# Editing an antibody Fv against a DUF5348 domain-containing protein

The target was a DUF5348 domain-containing protein from Bacillales.

Target sequence: MKRKIEMCFDPDQDRWYVELNGRNFGLHCGEGFDLYIGGEPFPCRLEMDRHYYIILKDVRFNLRKSDKYMVNV

Starting Fv, numbered sequentially along each chain: VH: QVQLVQSGAEVKKPGASVKVSCKASGYTITKHEINWVRQAPGQGLEWMGEIYPLIGIAYYDEKFQGRVTMTRDTSISTAYMELSRLRSDDTAVYYCARGDLRTPHAFKYWGQGTTVTVSS VL: DIQMTQSPSFLSASVGDRVTITCRASQSIKSWLAWYQQKPEKAPKRLIYKASTLDSGVPSRFSGSGSGTEFTLTISSLQPEDFATYYCQQDYSEDVTFGQGTKLEIK

Structure prediction before any mutation:
């Protein structure tokens, strides 16, 4: 089921997650989802080297742990 | 032959703003982030922030938050850095810089620098 | 922010000397460190990334070592064109920080 929801960083578990129906789901490296930019969805996947980042249209974007991102998982 | 070419030197009065351009060639500007680094006369290098041209998102170092704006126009392969409410201690050479895919913050490519002088 | 501290701030040496510049990080940056050379009125030039990987076209007399919090740049036999200011820089955290620089002068 696709939903437009917030993806947030959990510093205690050192991972990104979404909340669905009161439950937190951790995202893993290699996982794909849609990122909303200006209300438009773009397929991307989560990766990590020393920064968490996404690959979107074969381009790297570093995520910042203090930001929230609108996604569809 | 990645090349970053910056706009020319600027002389400004305190309280004004400056907008420096950085034109990218030899690659598609949306493929890599653009960083901005400055250097006051006789001083070290100071990172100001970065922009991701594909999505238009920018991140600023805390020191510049609220005074700096980084933008781009992908149709002309150009990134911009604007610094407002200029002070005399903003006198510096301003560089745009770019890393590689695996080392985006280890800057292999640098613009030639833009000297901004702030004096009354 | 991760603080980067270089030593020495100034170094006088002669052509042919072996020179070592040290960079310390305030916390572990693993191997995510770069070294730059900057000559007057020029943009910095990257010499080394990931602590020890030499960029193409950089002379083999330059080498980098270290991990964690302590790193060194070594020039094995100083040449006239090596007199410059050298900066270390961490690329481990979300923000970028540079060392304060080491000015290498001719004795």
């Amino acid at each position: 089921m696709k939903r437009k929801i917030e993806m947030c960083f959990d510093p205690d578990q050192d991972r990104w997650y979404v909340e669905l129906n009161g439950r937190n789901f951790g995202l893993h490296c290699g996982e794909g989802f849609d990122l909303y930019i200006g209300g438009e969805p773009f397929p991307c996947r989560l990766e990590m080297d020393r920064h968490y980042y996404i690959i979107l249209k074969d381009v790297r974007f570093n995520l910042r742990k203090s930001d929230k991102y609108m996604v569809n998982v | 032959q990645v090349q970053l070419v910056q706009s020319g030197a600027e002389v400004k009065k305190p309280g004004a703003s400056v907008k420096v351009s950085c034109k990218a060639s030899g690659y598609t500007i949306t493929k890599h982030e653009i960083n901005w680094v400055r250097q006051a006369p006789g001083q070290g290098l100071e990172w100001m922030g970065e922009i991701y041209p594909l999505i238009g998102i920018a991140y600023y170092d805390e020191k510049f938050q609220g005074r700096v704006t980084m933008t781009r126009d992908t149709s002309i392969s150009t990134a911009y850095m604007e610094l407002s409410r200029l002070r005399s201690d903003d006198t510096a050479v301003y560089y745009c810089a770019r890393g590689d895919l695996r080392t985006p913050h280890a800057f292999k490519y640098w613009g030639q620098g833009t000297t901004v002088t702030v004096s009354s | 922010d991760i603080q980067m501290t270089q030593s020495p701030s100034f170094l006088s040496a002669s052509v042919g000397d072996r020179v070592t510049i040290t960079c310390r990080a305030s916390q572990s940056i693993k191997s995510w460190l770069a070294w730059y050379q900057q000559k007057p009125e020029k943009a910095p030039k990257r010499l080394i990334y990931k602590a020890s990987t030499l960029d193409s076209g950089v002379p083999s007399r330059f080498s980098g070592s270290g991990s964690g919090t302590e790193f060194t740049l070594t020039i094995s036999s100083l040449q006239p064109e090596d007199f410059a200011t050298y900066y270390c820089q961490q690329d481990y955290s979300e923000d970028v920080t540079f060392g304060q620089g080491t000015k290498l002068e001719i004795k």

All structures and binding outcomes described here were predicted computationally, and none was measured in an experiment.

## Step 1: VH T103E + VL D91Y + VL E94Y

The combination VH T103E + VL D91Y + VL E94Y scored below the starting design. Originally, VL D91 formed a salt bridge and a backbone hydrogen bond with target R50, which VH T103 only grazed. VL E94 lay against target R64 and hydrogen-bonded to the target K65 backbone. The variant could not be placed reliably, perhaps because tyrosines had replaced acids beside arginines, although no edit was isolated.

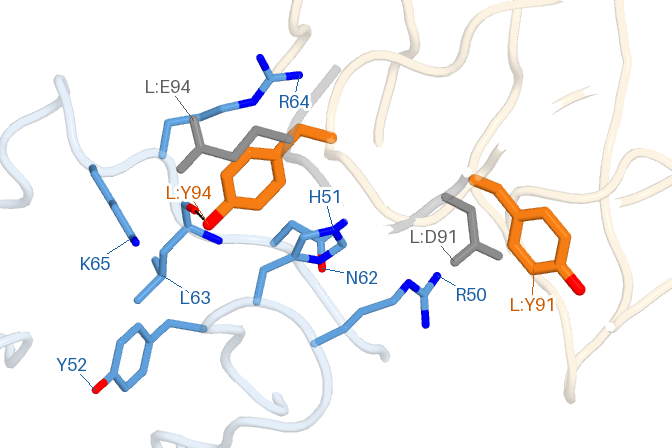
VL E94Y and VL D91Y near target R50, R64 and K65, with old side chains gray, new ones orange and target residues blue. Here and below, any dashes link polar atoms that lie close in one sampled model; some don't hold up in repeat predictions, and the text doesn't count them.

## Step 2: VH Y59R

Predicted affinity fell when VH Y59R was made in the starting design. The tyrosine had packed against target R64 and hydrogen-bonded to target Y69. No dependable pose emerged with arginine, whose positive charge may have been unwelcome beside target R64.

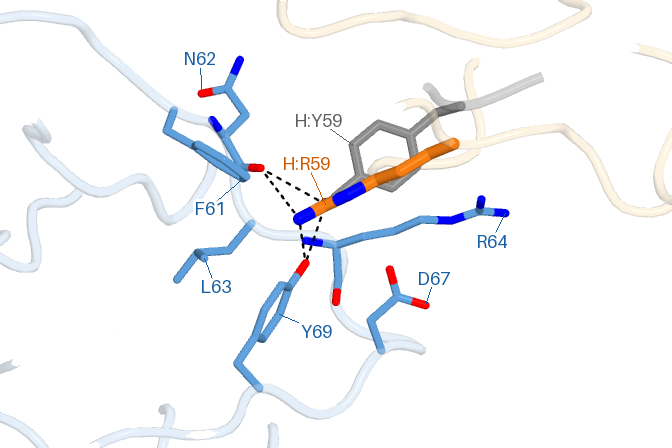
VH Y59R with target R64, Y69 and neighbouring residues.

## Step 3: VH Y52L

The calculation disfavored VH Y52L relative to the start. The tyrosine had rested on target F61 and hydrogen-bonded to the backbone of target N62. A leucine side chain cannot make that bond, a plausible cause of the loss, though the variant's pose was uncertain.

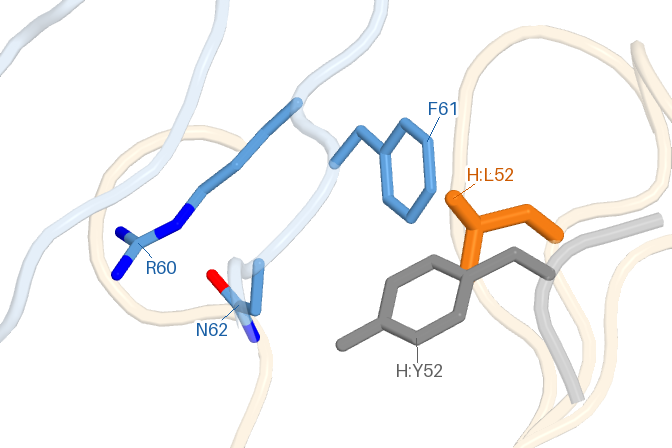
VH Y52L beside target R60, F61 and N62.

## Step 4: VH L101F

With VH L101F, predicted affinity rose sharply, and the variant became the best design so far. Leucine at this CDR-H3 position had only brushed target R60. Phenylalanine packed against the target strand residues Y53, I55 and R60, and made a backbone hydrogen bond to the last of these. The larger, flat ring probably covered a surface that leucine could not reach.

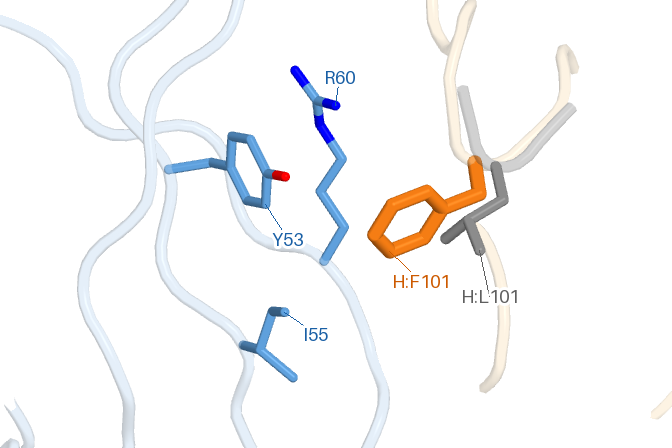
VH L101F with target Y53, I55 and R60.

## Step 5: VL D95Q

VL D95Q scored far below the best design so far. The CDR-L3 aspartate had formed a salt bridge with target R64, whereas neutral glutamine made only glancing contact. Because the edit stood alone, it suggested that this charge pairing was an important part of the interface.

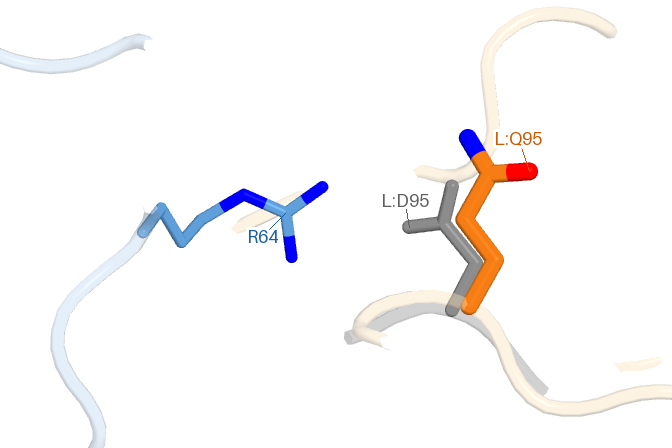
VL D95Q beside target R64.

## Step 6: VH T30F + VH I55T + VL W32L

VH T30F + VH I55T + VL W32L was strongly disfavored by the calculation. VH I55 had packed against target I37 and F61, and VL W32 against target R50, while VH T30 scarcely reached target V59. The variant had no reliable pose. Shrinking the packing side chains may have been responsible, but the edits' effects could not be separated.

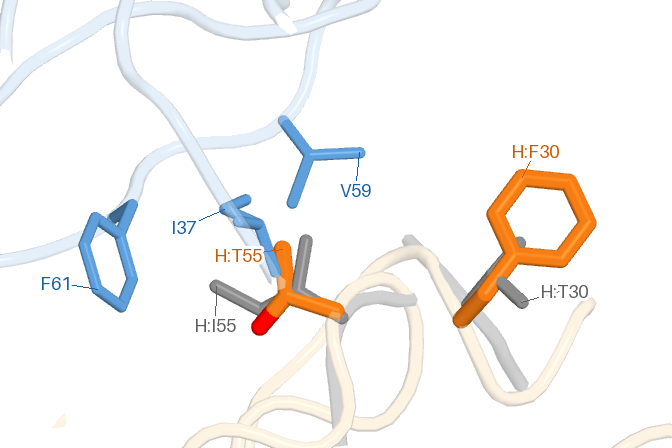
VH I55T and VH T30F with target I37, V59 and F61.

## Step 7: VH D100E

VH D100E left predicted affinity essentially unchanged and was not kept. Neither acid held a persistent contact with the target from this CDR-H3 position, which probably explained why the extra length mattered little.

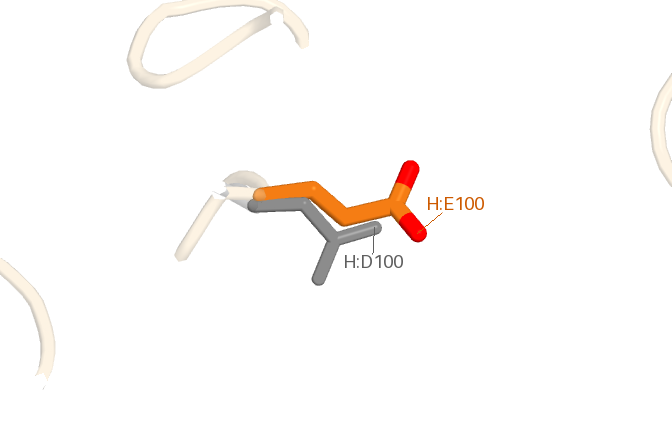
VH D100E, with no target residue near enough to be drawn.

## Step 8: VH Y52S + VH H105L + VL E94W

Predicted affinity fell steeply with VH Y52S + VH H105L + VL E94W. In the best design so far, VH Y52 engaged target F61 and N62, and VH H105 lightly touched target H51 and N62. VL E94 formed a salt bridge with target R64 and bonded to the target K65 backbone. The variant's placement was unresolved, and losing either the tyrosine ring or the acid could have contributed.

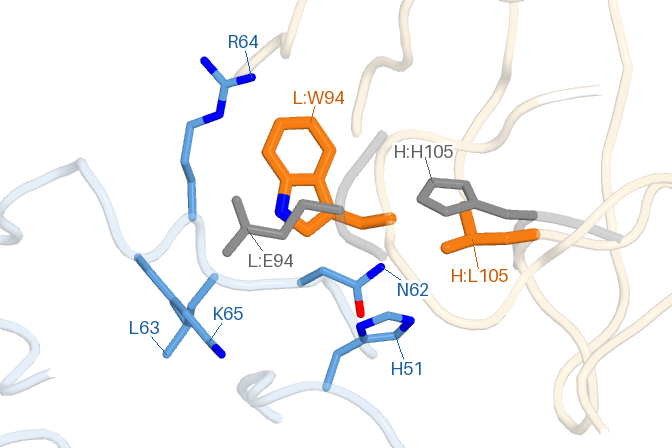
VL E94W and VH H105L near target H51, N62, R64 and K65.

## Step 9: VH I55L + VH R102D + VL Y92K

VH I55L + VH R102D + VL Y92K scored about level with the best design so far and was not carried forward. VH L55 stayed against target I37 and exchanged target F61 for L56. VH D102 and VL K92 preserved backbone hydrogen bonds to target R50 and H51, respectively, although the tyrosine's packing against target R50 disappeared. Main-chain bonds can survive large side-chain changes, which may explain the tolerance.

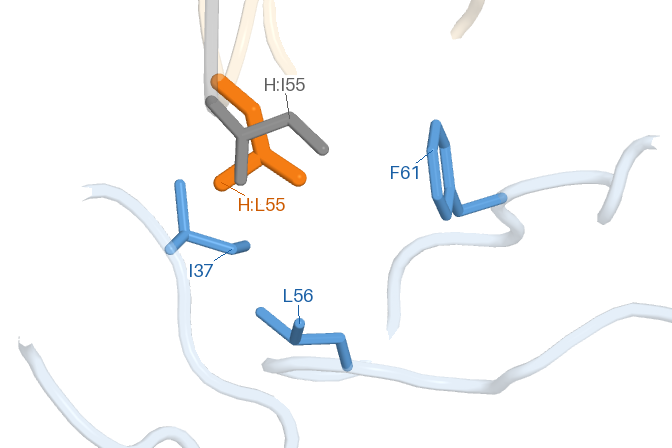
VH I55L with target I37, L56 and F61.

## Step 10: VH T28N + VH I34L + VH F101E

The calculation heavily disfavored VH T28N + VH I34L + VH F101E. The CDR-H1 positions, VH 28 and 34, had no lasting target contact before or after. Glutamate at VH 101 lost the ring's hold on target Y53, I55 and R60. Elsewhere, VH R102 lost its backbone bond to target R50, VL Y92 its packing against that residue, and VH P104 its packing against target R60.

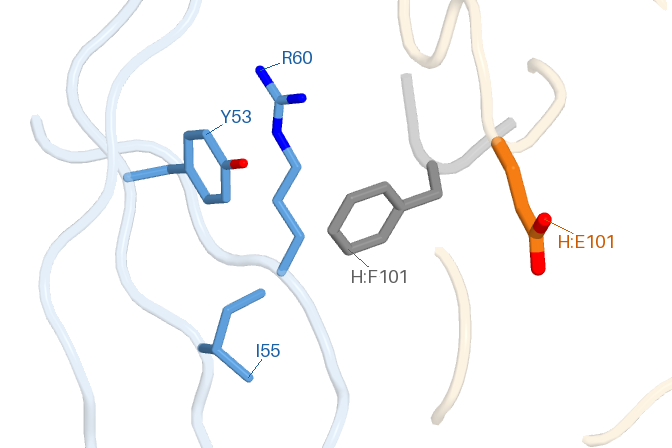
VH F101E with target Y53, I55 and R60.

## Step 11: VH F101E

Alone, VH F101E also scored far below the best design so far. Without the phenylalanine against target Y53, I55 and R60, no trustworthy pose was found. This edit was therefore sufficient for a large loss like that in step 10. Despite the nearby arginine, the site appeared to need a broad nonpolar surface more than a negative charge.

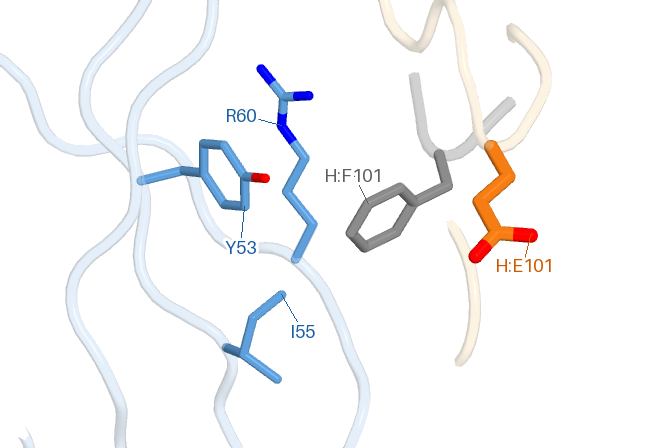
VH F101E beside target Y53, I55 and R60.

## Step 12: VH E33N + VH F101W + VL D55S

Predicted affinity rose with VH E33N + VH F101W + VL D55S, and all three edits were carried forward. Tryptophan retained the packing against target Y53, I55 and R60, though not the backbone hydrogen bond, and VH Y59 gained a bond to the target N62 backbone. VH 33 and VL 55 made no stable target contact in either form. The larger ring may have helped, but so might the removal of the acids.

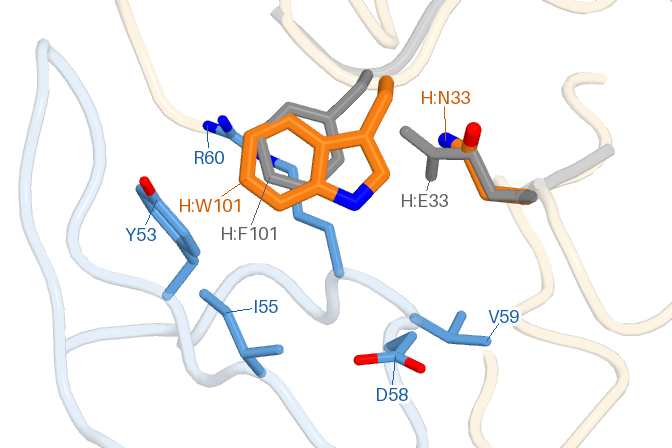
VH F101W and VH E33N with target Y53, I55, D58, V59 and R60.

## Step 13: VH Y59L + VH R102Q + VL D91W

VH Y59L + VH R102Q + VL D91W caused a large fall in predicted affinity. VH Y59 had engaged target N62, R64 and Y69. VH R102 and VL D91 had made backbone bonds to target R50, with the aspartate adding a salt bridge. The variant could not be positioned with confidence. As in steps 1 and 2, losing the acid or the tyrosine was a plausible cause.

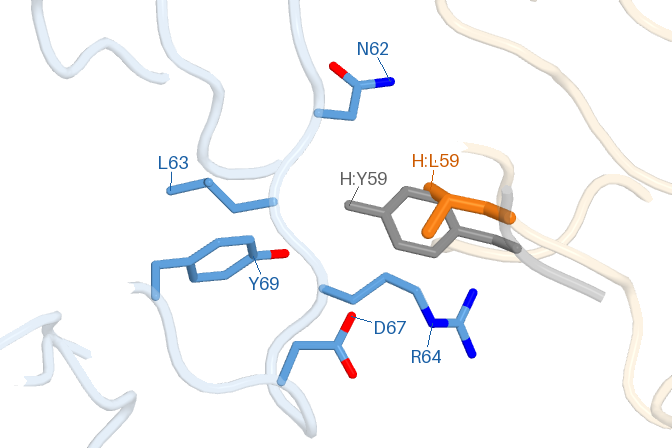
VH Y59L near target N62, R64 and Y69.

## Step 14: VH P104D

The calculation favored VH P104D, which joined the best design so far. Proline had simply packed against target R60. Aspartate kept that contact and added salt bridges to target R50 and R60 and a hydrogen bond to target N62.

Nearby, VH H105 gained a hydrogen bond to target R50, and the bond from VH Y52 moved from the backbone of target N62 to its side chain. Target R50 lost its backbone bond with VH R102 and its salt bridge with VL D91. An acid between the target arginines apparently outweighed those losses.

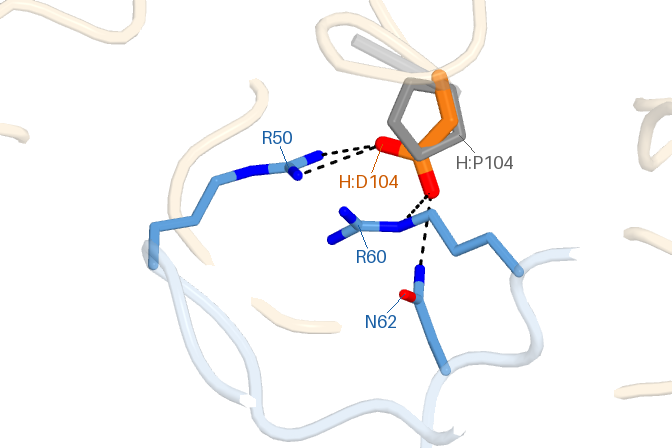
VH P104D with target R50, R60 and N62.

## Step 15: VH Y52L

In this newer background, VH Y52L scored far below the best design so far. Leucine still lay against target F61 but neither packed against nor bonded to target N62, and VH Y59 also lost its bond to that residue's backbone. Together with step 3, this suggested that hydrophobic contact alone could not replace the tyrosine.

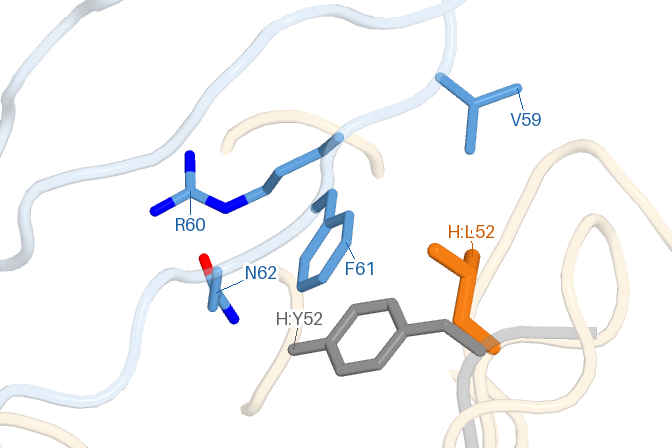
VH Y52L beside target V59, R60, F61 and N62.

## Step 16: VH E50A + VH D104L + VL W32D

Predicted affinity dropped sharply with VH E50A + VH D104L + VL W32D. VH E50 had formed a salt bridge with target R64, VH D104 had paired with target R50 and R60, and VL W32 had rested against target R50. No convincing pose remained, possibly because all these arginines lost partners at once.

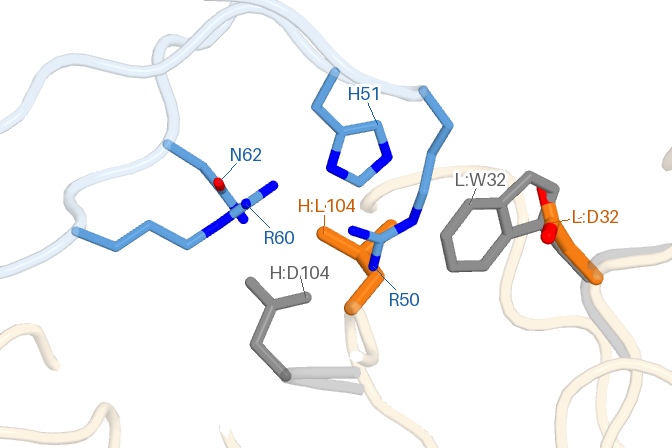
VH D104L and VL W32D, overlaid on the earlier design's pose, with target R50, H51, R60 and N62.

## Step 17: VH I55V

The calculation was indifferent to VH I55V, and isoleucine was retained. Valine packed against the same target residues, I37 and F61, so a slightly smaller branched side chain seemed adequate for this hydrophobic patch.

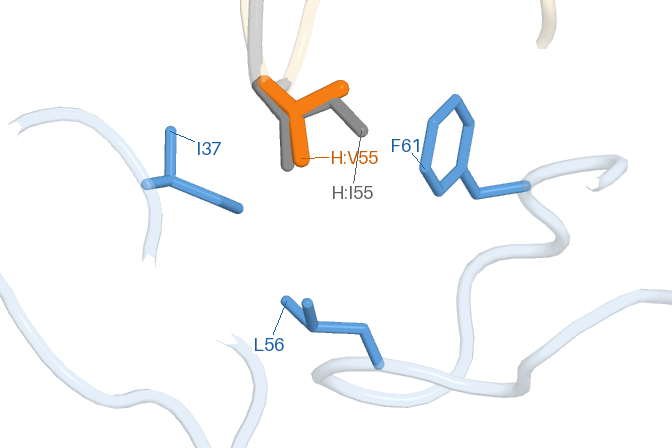
VH I55V with target I37, L56 and F61.

## Step 18: VH N33E + VH D104P + VL Y92H

VH N33E + VH D104P + VL Y92H scored far below the best design so far. Proline kept only the packing against target R60, and the neighbouring rearrangements of step 14 were reversed. VH Y59 lost its bond to target N62, while VH 33 still made no lasting contact. VL H92 kept the backbone bond to target H51 but no longer packed against target R50. Given step 14, removing the aspartate probably contributed, though the other edits may have added to the fall.

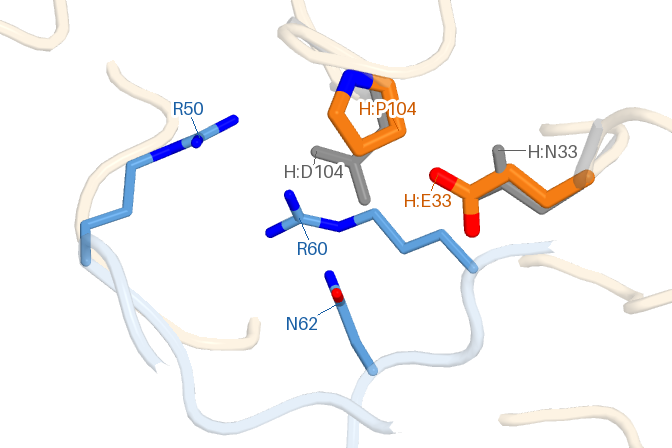
VH D104P and VH N33E with target R50, R60 and N62.

## Final design: VH E33N + VH L101W + VH P104D + VL D55S

The design from step 14 was the best overall. It scored far above the start, and its interface was predicted with confidence.

Final sequence: VH: QVQLVQSGAEVKKPGASVKVSCKASGYTITKHNINWVRQAPGQGLEWMGEIYPLIGIAYYDEKFQGRVTMTRDTSISTAYMELSRLRSDDTAVYYCARGDWRTDHAFKYWGQGTTVTVSS VL: DIQMTQSPSFLSASVGDRVTITCRASQSIKSWLAWYQQKPEKAPKRLIYKASTLSSGVPSRFSGSGSGTEFTLTISSLQPEDFATYYCQQDYSEDVTFGQGTKLEIK

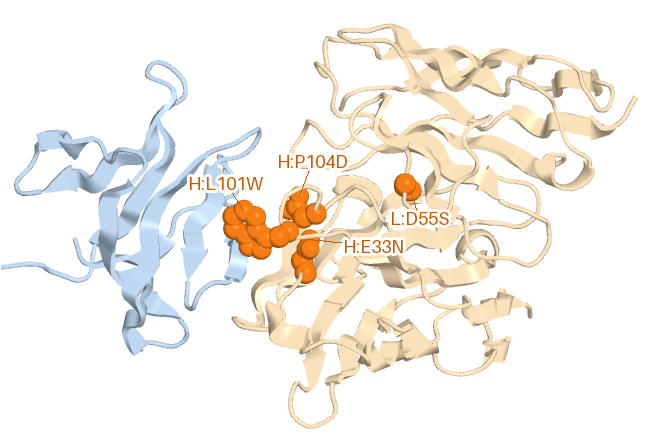
The whole final complex, with the target pale blue, the binder pale orange and side chains that differ from the start as orange spheres.

The predictions favored a binder that met target R50, R60 and R64 with acids and covered the adjoining strands with aromatic rings. In CDR-H3, this meant phenylalanine or tryptophan at VH 101, against target I55 and R60, and aspartate at VH 104, between target R50 and R60. Single edits also supported aspartate at VL 95, opposite target R64, and tyrosines at VH 52 and 59, which combined packing with hydrogen bonds around target F61, N62 and Y69.

VH 55 accepted isoleucine or valine, and leucine within a combination. VH E50 and VL W32, D91 and E94 contacted the target arginines and seemed worth keeping, although they were only changed alongside other residues. The calculation argued against neutralizing VL 95, placing arginine at VH 59, or giving VH 52 a purely aliphatic side chain. Negative charge was favored only in the right place: an acid raised predicted affinity at VH 104 but greatly lowered it at VH 101.